# A nanobody against a Pusillimonas ferredoxin

A histidine sits partway along a helix of the ferredoxin from Pusillimonas, offering a binder both a flat ring to lean against and a hydrogen-bonding partner. Around it lie leucines, aspartates and a loop bearing an arginine. This surface is the target for a nanobody.

Target sequence: MAFVVTESCIACKYTDCVSVCPMECFFEGPNFMVINPDECIDCSICVGQCPVGAIVEASEIAPDQAHFVQLNRDLSHDPRWKRITQAKPPLPEHEVWAAAKNKLHLLKQQIET

Starting nanobody: QVQLVQSGGGLVQAGGSLRLSCAASVRGSRVSFMGWYRQAPGKQRELVADIDDDGIASYADSGKGRFTISRDNAKNTVYLQMNRLKPEDTAVYYCHAWITGLRSFLAWGQGTQVTVSS

A model of the two together, with the target as the first chain:
Amino acid sequence: MAFVVTESCIACKYTDCVSVCPMECFFEGPNFMVINPDECIDCSICVGQCPVGAIVEASEIAPDQAHFVQLNRDLSHDPRWKRITQAKPPLPEHEVWAAAKNKLHLLKQQIET
Amino acid sequence: QVQLVQSGGGLVQAGGSLRLSCAASVRGSRVSFMGWYRQAPGKQRELVADIDDDGIASYADSGKGRFTISRDNAKNTVYLQMNRLKPEDTAVYYCHAWITGLRSFLAWGQGTQVTVSS
Repeated sequence: MAFVVTESCIACKYTDCVSVCPMECFFEGPNFMVINPDECIDCSICVGQCPVGAIVEASEIAPDQAHFVQLNRDLSHDPRWKRITQAKPPLPEHEVWAAAKNKLHLLKQQIET
Repeated sequence: QVQLVQSGGGLVQAGGSLRLSCAASVRGSRVSFMGWYRQAPGKQRELVADIDDDGIASYADSGKGRFTISRDNAKNTVYLQMNRLKPEDTAVYYCHAWITGLRSFLAWGQGTQVTVSS
């Protein structure tokens, strides 16, 4: 089963994981990243690169994070979300949000203003 | 545009029950998962329950065993039955829905107050 980016990435967006993906299957939004599950080959290399442990196998996802399976699929096909292959600095407030929970309401799907 | 319209809520004695409803009005889009978050004064918004379009539900520990989430896919409506309410359940309850279509997005309802008196 594919790997999934979960809640810990929201508002942090560390991106350490993208450069190691052999299928280049990460897509970025303004404050989150997703994996296209149809391109993922289940290699697991990206898991250890995330400082906040945001990436998990879909079969091992916690019940309260299960909706990220559909989010990753949908957002990886959203024309506003672009493939990312090179790591970038994390978002400016990443330290504030790294340990925070219940961040779904913070998700940005497009750049505002 | 999608609107999530919430109903239900109000004041109830501890031990009582309430049923919250949230109807999603969509045109041409599909409603995927739906659910409920709540926010007590001075606290962060927290998950209460989610349900996917196949009816598979997930519950946070705070309401497990007391709260039941359900949905009517024909009406794009999600319900939260809250039993044996406690004062700590006092919060504004927000429904949410993941809307899929040409562009996917997360929609939120306006919020409804639930107050549980001791």

Every structure here is computed, and every binding outcome is a prediction drawn from it, with nothing measured. Numbering runs sequentially along each chain, without an antibody scheme. All swaps are in the binder, and each candidate is compared with the parent sequence, the best design up to that point.

## H to W at position 96, F to L at position 105

Both swaps lie in CDR3, where H96 only grazes target L104 and F105 only grazes target Q109. This variant is predicted to engage the target far more strongly than the starting nanobody, and it becomes the parent sequence.

W96 rests against target H67 and L104, while L105 remains peripheral. In CDR1, S32 and F33 gain contact with target Q70. The larger ring plausibly bridges two parts of the site, although neither swap is tested alone.

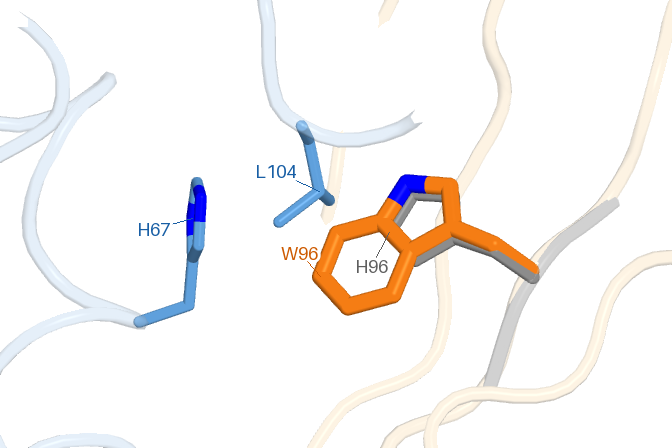
H to W at position 96 near target H67 and L104, with the old side chain gray, the new one orange and target residues blue. Here and below, any dashes link polar atoms that lie close in one sampled model; the description keeps to bonds found in a majority of the models.

## S to K at position 32, F to H at 33, R to A at 103, L to F at 106

In CDR1, S32 touches target Q70 and F33 touches H67 and Q70. In CDR3, R103 lies against target P79 and the like-charged R80, while L106 meets target L104 and L107 and hydrogen-bonds through its backbone to Q109. Swap in all four and the nanobody ends up a much weaker predicted binder.

No reliable complex emerges. With so many contacts disturbed together, no single swap can be blamed.

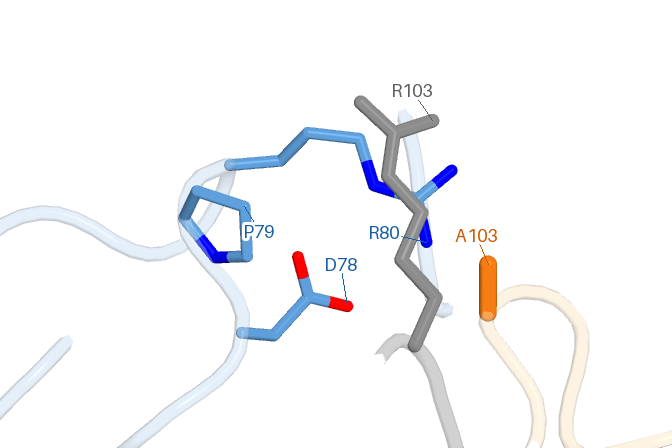
R to A at position 103, beside target D78, P79 and R80.

## R to H at position 30, W to L at position 98

R30 in CDR1 brushes target Q70. W98 in CDR3 covers target L71, D74, L75 and Q109, and hydrogen-bonds to D74. The prediction for this pair is severely impaired binding.

The binder's placement becomes uncertain. Leucine is hydrophobic but lacks tryptophan's breadth and hydrogen-bond donor, which makes position 98 the likelier cause.

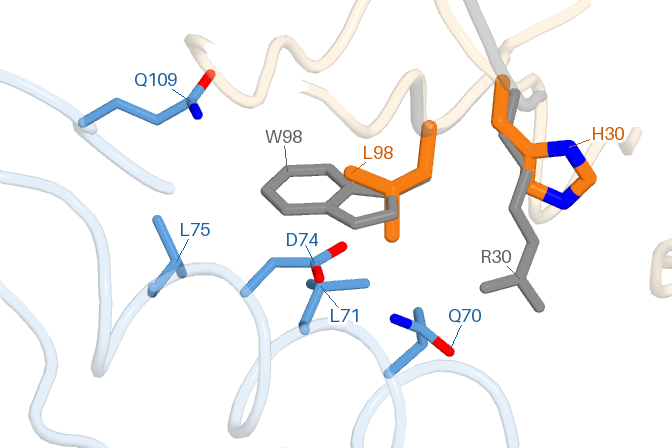
W to L at position 98 and R to H at position 30, laid onto the parent's pose near target Q70, L71, D74, L75 and Q109.

## S to R at position 32, D to H at position 50

S32 sits against target Q70, and D50 in CDR2 hydrogen-bonds to target H67. The variant is expected to engage the target far less strongly than the parent sequence.

It has no dependable docked position. Histidine may be a poor replacement for the carboxylate facing H67, or arginine may crowd the space beside Q70.

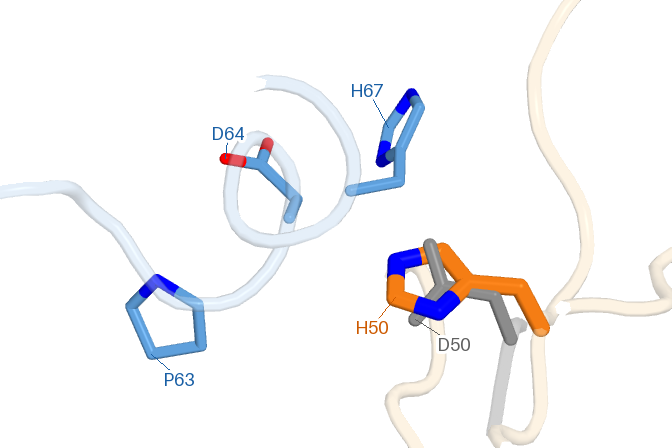
D to H at position 50, near target P63, D64 and H67.

## W to K at position 98, S to Y at position 104

W98 spans the target patch around L71 and L75. S104, also in CDR3, makes backbone hydrogen bonds to target R80 and Q109. With these swaps, the nanobody ends up a far weaker binder in the model.

The complex is too uncertain to read. Lysine could in principle pair with target D74, but its flexible chain probably covers the leucines poorly, and the tyrosine may add its own cost.

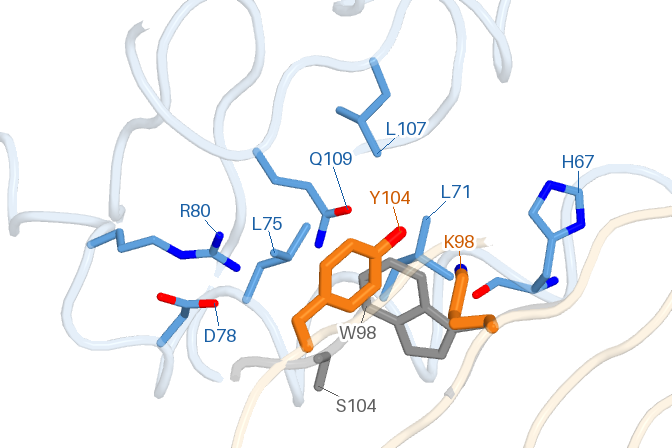
W to K at position 98 and S to Y at position 104, laid onto the parent's pose among target H67, L71, L75, D78, R80, L107 and Q109.

## L to N at position 102, S to Y at position 104

Binder L102 in CDR3 skims target H77, D78 and P79, while S104 holds R80 and Q109 through its backbone. The computed result is greatly impaired binding.

Y104 keeps those bonds and presses against target D74 and D78, but binder N102 makes no lasting contact. Binder T100 loses its hold on D74, and S32 leaves Q70. The bulky ring seems to gain contacts by displacing existing ones.

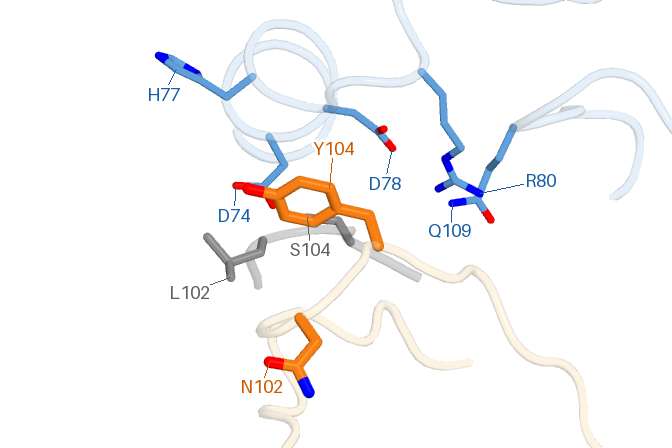
S to Y at position 104 and L to N at position 102, near target D74, H77, D78, R80 and Q109.

## F to W at position 33, W to H at position 96

F33 touches target H67 and Q70, and W96 bridges target H67 and L104. This candidate is predicted to engage the target much less strongly than the parent sequence.

No trustworthy arrangement is found. Restoring the starting histidine probably removes the bridge, so the result says little about tryptophan at position 33 alone.

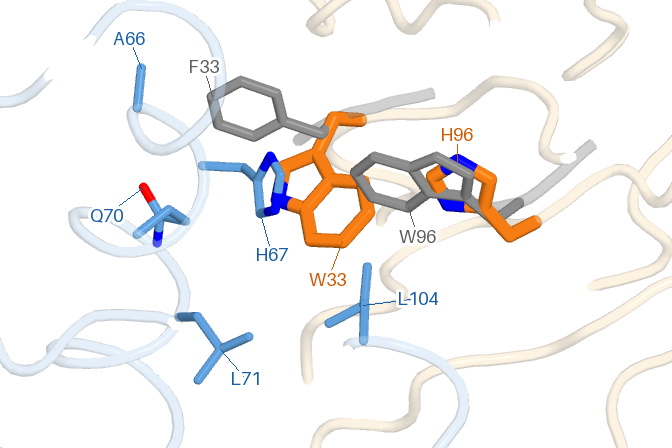
F to W at position 33 and W to H at position 96, with target A66, H67, Q70, L71 and L104.

## R to H at position 30, S to N at position 104

R30 is at the fringe of target Q70, and the backbone of S104 bonds to target R80 and Q109. Make both swaps and the expected result is a far weaker binder.

The model cannot place it with confidence. Even asparagine may be too large at position 104, although histidine at position 30 has also appeared only in much weaker predictions.

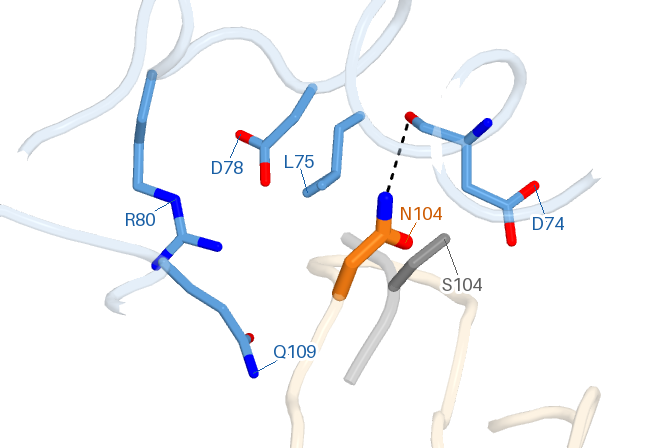
S to N at position 104, near target D74, L75, D78, R80 and Q109.

## L to I at position 102, S to M at position 104

Binder L102 lightly meets the target from H77 to P79, two residues before the backbone bonds of S104. The model indicates sharply impaired binding.

Again the docking is unresolved. Aromatic, polar and now flexible hydrophobic replacements for S104 have all accompanied losses, which suggests a limit on size.

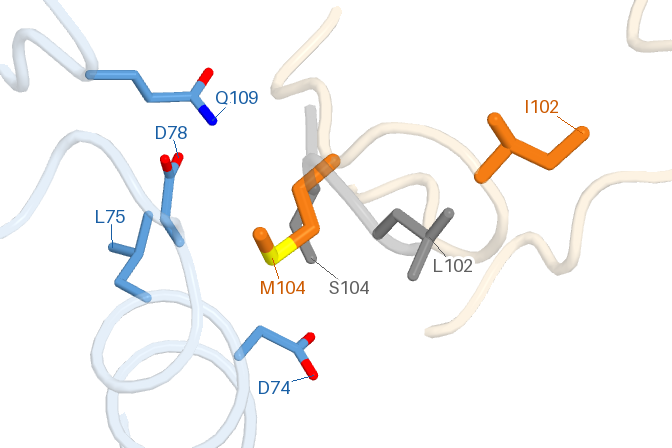
S to M at position 104 and L to I at position 102, near target D74, L75, D78 and Q109.

## W to N at position 98, T to S at position 100

W98 and T100, both in CDR3, each touch and hydrogen-bond to target D74. The variant is modelled as engaging the target far less strongly than the parent sequence.

No convincing complex forms. Serine retains threonine's hydroxyl, whereas asparagine gives up most of the surface covering target L71 and L75, so the latter is the more likely problem.

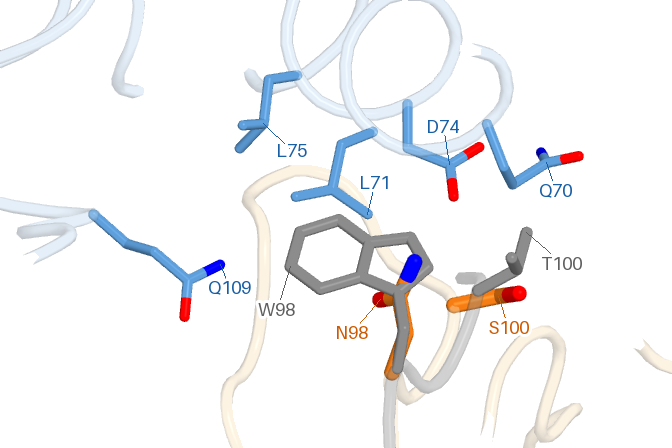
W to N at position 98 and T to S at position 100, laid onto the parent's pose near target Q70, L71, D74, L75 and Q109.

## R to L at position 30, F to Y at 33, S to N at 58, T to N at 100

R30 and F33 lie by target Q70, with F33 also on H67. S58 in CDR2 touches target P63 and hydrogen-bonds to its backbone, and T100 bonds to target D74. Swap in these four and predicted binding ends up far weaker.

The binder has no settled orientation. Replacing two short hydroxyl side chains with longer amides may spoil their hydrogen bonds, but the effects cannot be separated.

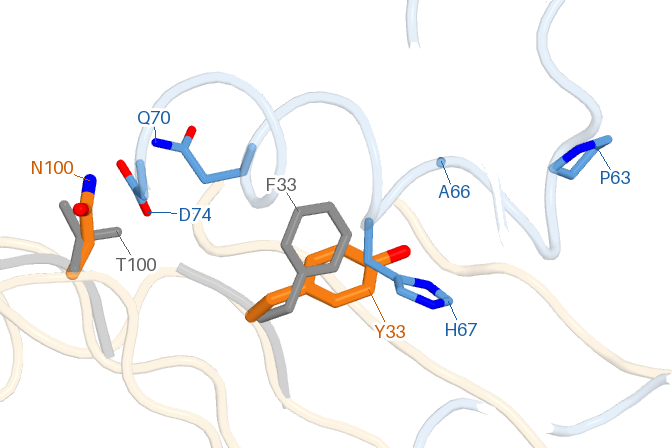
F to Y at position 33 and T to N at position 100, laid onto the parent's pose near target P63, A66, H67, Q70 and D74.

## S to W at position 32, L to I at position 106

S32 meets target Q70, while L106 nestles against target L104 and L107. The computed outcome for the pair is heavily impaired binding.

There is no reliable structure to inspect. Tryptophan, like lysine and arginine, may be too large for position 32. Isoleucine's branch next to the backbone could also disturb the bond from position 106 to target Q109.

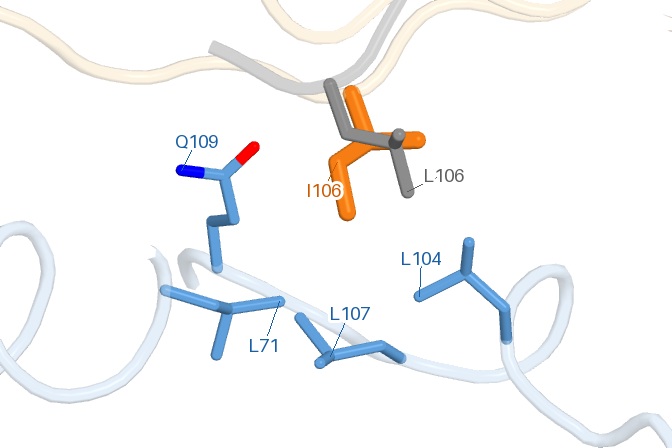
L to I at position 106, among target L71, L104, L107 and Q109.

## R to T at position 30, R to I at position 103

R30 grazes target Q70, and R103 lies against target P79 and R80. This variant is predicted to engage the target about as strongly as the parent sequence, which stays in place.

T30 has no persistent contact, and I103 touches only P79. Binder S104 loses its backbone bond to R80. Relief of charge repulsion may offset these losses, and neither arginine appears essential.

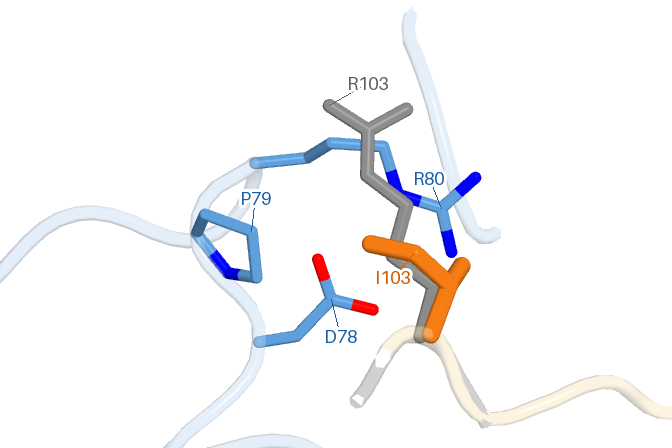
R to I at position 103, beside target D78, P79 and R80.

## L to I at position 105, L to N at position 106

Binder L105 makes only glancing contact with target Q109, whereas L106 sits against target L104 and L107. With both swapped, the nanobody ends up a much weaker predicted binder.

Its position on the target is unclear. A polar amide between two leucines is a plausible cause, though the neighboring isoleucine may contribute.

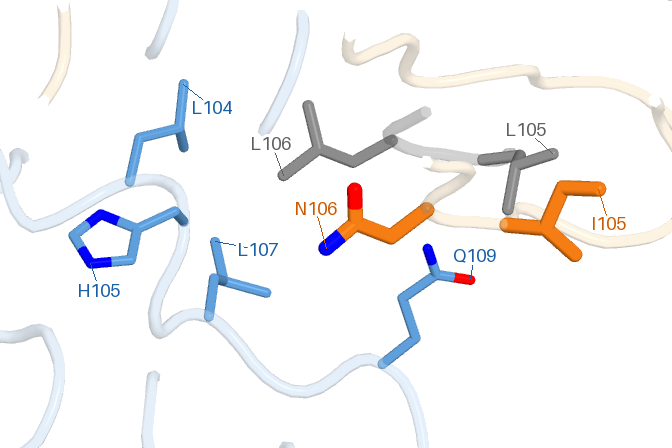
L to N at position 106 and L to I at position 105, near target L104, H105, L107 and Q109.

## W to L at position 96, T to R at 100, L to S at 102, L to F at 106

Along CDR3, W96 touches target H67 and L104, T100 bonds to D74, L102 skims the stretch around D78, and L106 meets target L104 and L107. The prediction is drastically impaired binding.

No credible complex results. Arginine's possible attraction to D74 does not rescue a candidate that also reshapes both side chains facing target L104.

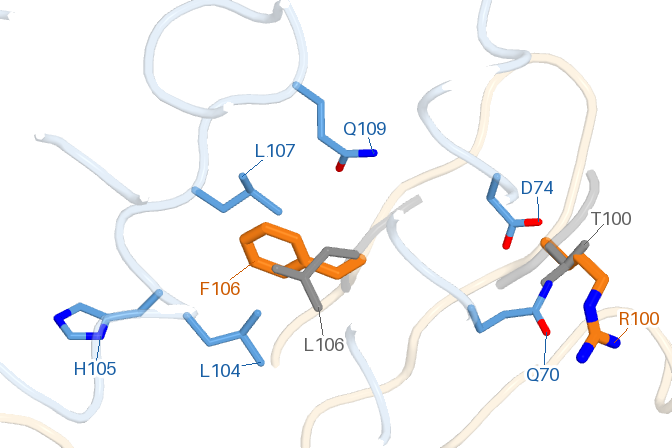
L to F at position 106 and T to R at position 100, laid onto the parent's pose near target Q70, D74, L104, H105, L107 and Q109.

## T to S at position 100, R to E at position 103

T100 touches and hydrogen-bonds to target D74, and R103 holds its positive charge close to target R80. The variant is predicted to engage the target more strongly than the parent sequence, and takes its place.

S100 keeps the hydrogen bond, E103 lies against target P79 and R80, and binder L102 settles onto P79. No salt bridge appears. Glutamate may help by removing repulsion while retaining the R80 contact that isoleucine lost, but serine could share the credit.

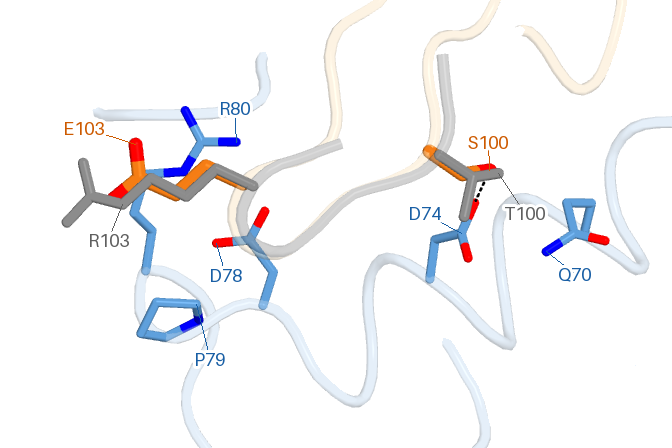
R to E at position 103 and T to S at position 100, near target Q70, D74, D78, P79 and R80.

## G to D at position 28, W to I at position 98

G28 in CDR1 makes no regular contact with the target, while W98 covers target L71, D74, L75 and Q109. Swap in the pair and the nanobody ends up a weaker predicted binder.

D28 stays clear of the target, and I98 touches target H67 and L71, without the bond to D74. Binder R30 gains a hydrogen bond to target Q70, F33 reaches A66 and L105 reaches L71. However, S58 loses its bond to P63, and E103 leaves P79 and R80. The interface appears to shift around the smaller side chain.

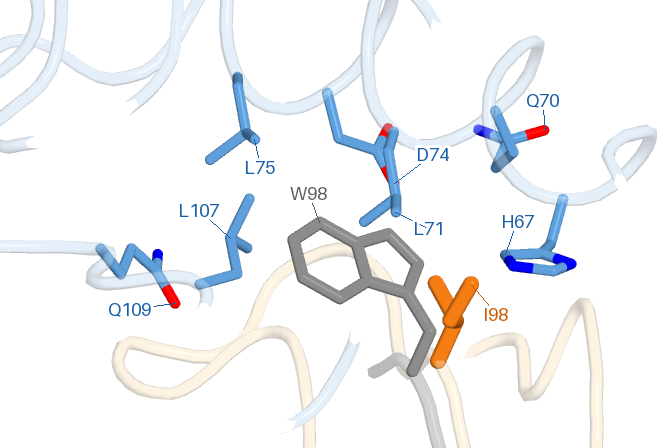
W to I at position 98, among target H67, Q70, L71, D74, L75, L107 and Q109.

## G to D at position 28, S to G at 29, F to W at 33, L to Y at 102

G28 and S29 in CDR1 have no steady partners on the target. F33 touches target H67 and Q70, and binder L102 rests on P79. The model indicates improved binding, and this candidate becomes the parent sequence.

W33 extends to target A66 while keeping H67 and Q70, and Y102 stays on P79. Positions 28 and 29 remain out of contact. Broader aromatic coverage is a reasonable explanation, though no swap is isolated. The earlier candidate with W33 lacked W96, which may explain its different outcome.

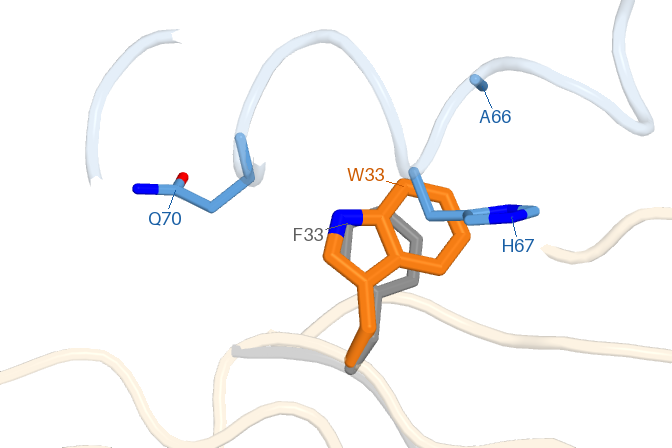
F to W at position 33, against target A66, H67 and Q70.

## S to F at position 104, L to F at position 105

The backbone of S104 now bonds to target D78, R80 and Q109, and binder L105 brushes Q109. This variant is expected to engage the target far less strongly than the parent sequence.

F104 presses on target D74 and D78 and loses the backbone bond to Q109, while F105 only grazes R80 and Q109. E103 gains a salt bridge with R80, but S32 leaves Q70 and W98 leaves Q109. As with tyrosine, a ring at position 104 seems to unseat other contacts.

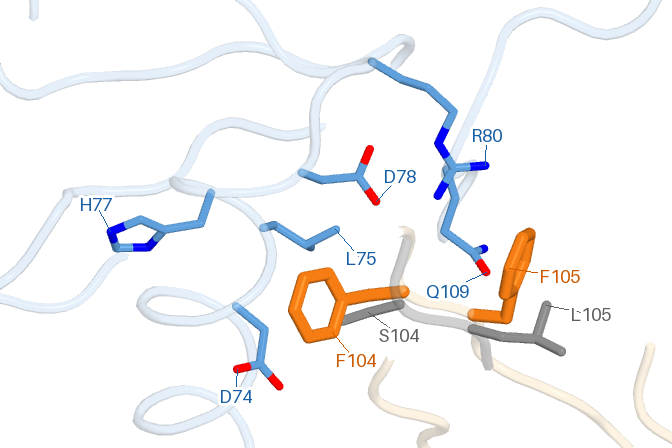
S to F at position 104 and L to F at position 105, near target D74, L75, H77, D78, R80 and Q109.

## What the target wants

The best design carries D28, G29, W33, W96, S100, Y102, E103 and L105. It has a confidently modelled interface and is predicted to bind far better than the starting nanobody.

Final nanobody: QVQLVQSGGGLVQAGGSLRLSCAASVRDGRVSWMGWYRQAPGKQRELVADIDDDGIASYADSGKGRFTISRDNAKNTVYLQMNRLKPEDTAVYYCWAWISGYESLLAWGQGTQVTVSS

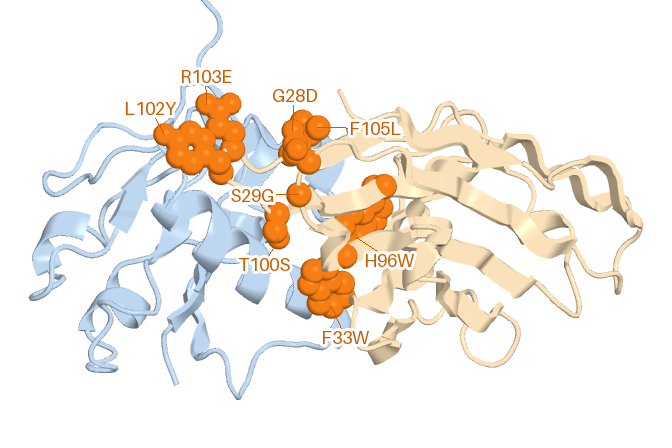
The final complex, with the target pale blue, the binder pale orange and side chains that differ from the start as orange spheres.

The predictions favor broad aromatic side chains along the target helix: W33 over A66, H67 and Q70, W96 between H67 and L104, and W98 across L71 and L75 with a hydrogen bond to D74. They favor short polar partners around these, with S32 at target Q70, D50 at H67, S58 at P63 and S100 at D74.

At the target loop, the favored design sets Y102 on P79, places glutamate at position 103 beside R80, and keeps a small serine at 104 whose backbone does the bonding. Binder L106 fits against target L104 and L107. Framework residues Y37, R45, L47 and W108, never varied, complete the contact with target D64, N102, L104 and H105.

Since the swaps always come in groups, these preferences are inferences. The predictions argue against shrinking W96 or W98, enlarging S32 or S104, and replacing L106, and they suggest avoiding a positive charge beside target R80.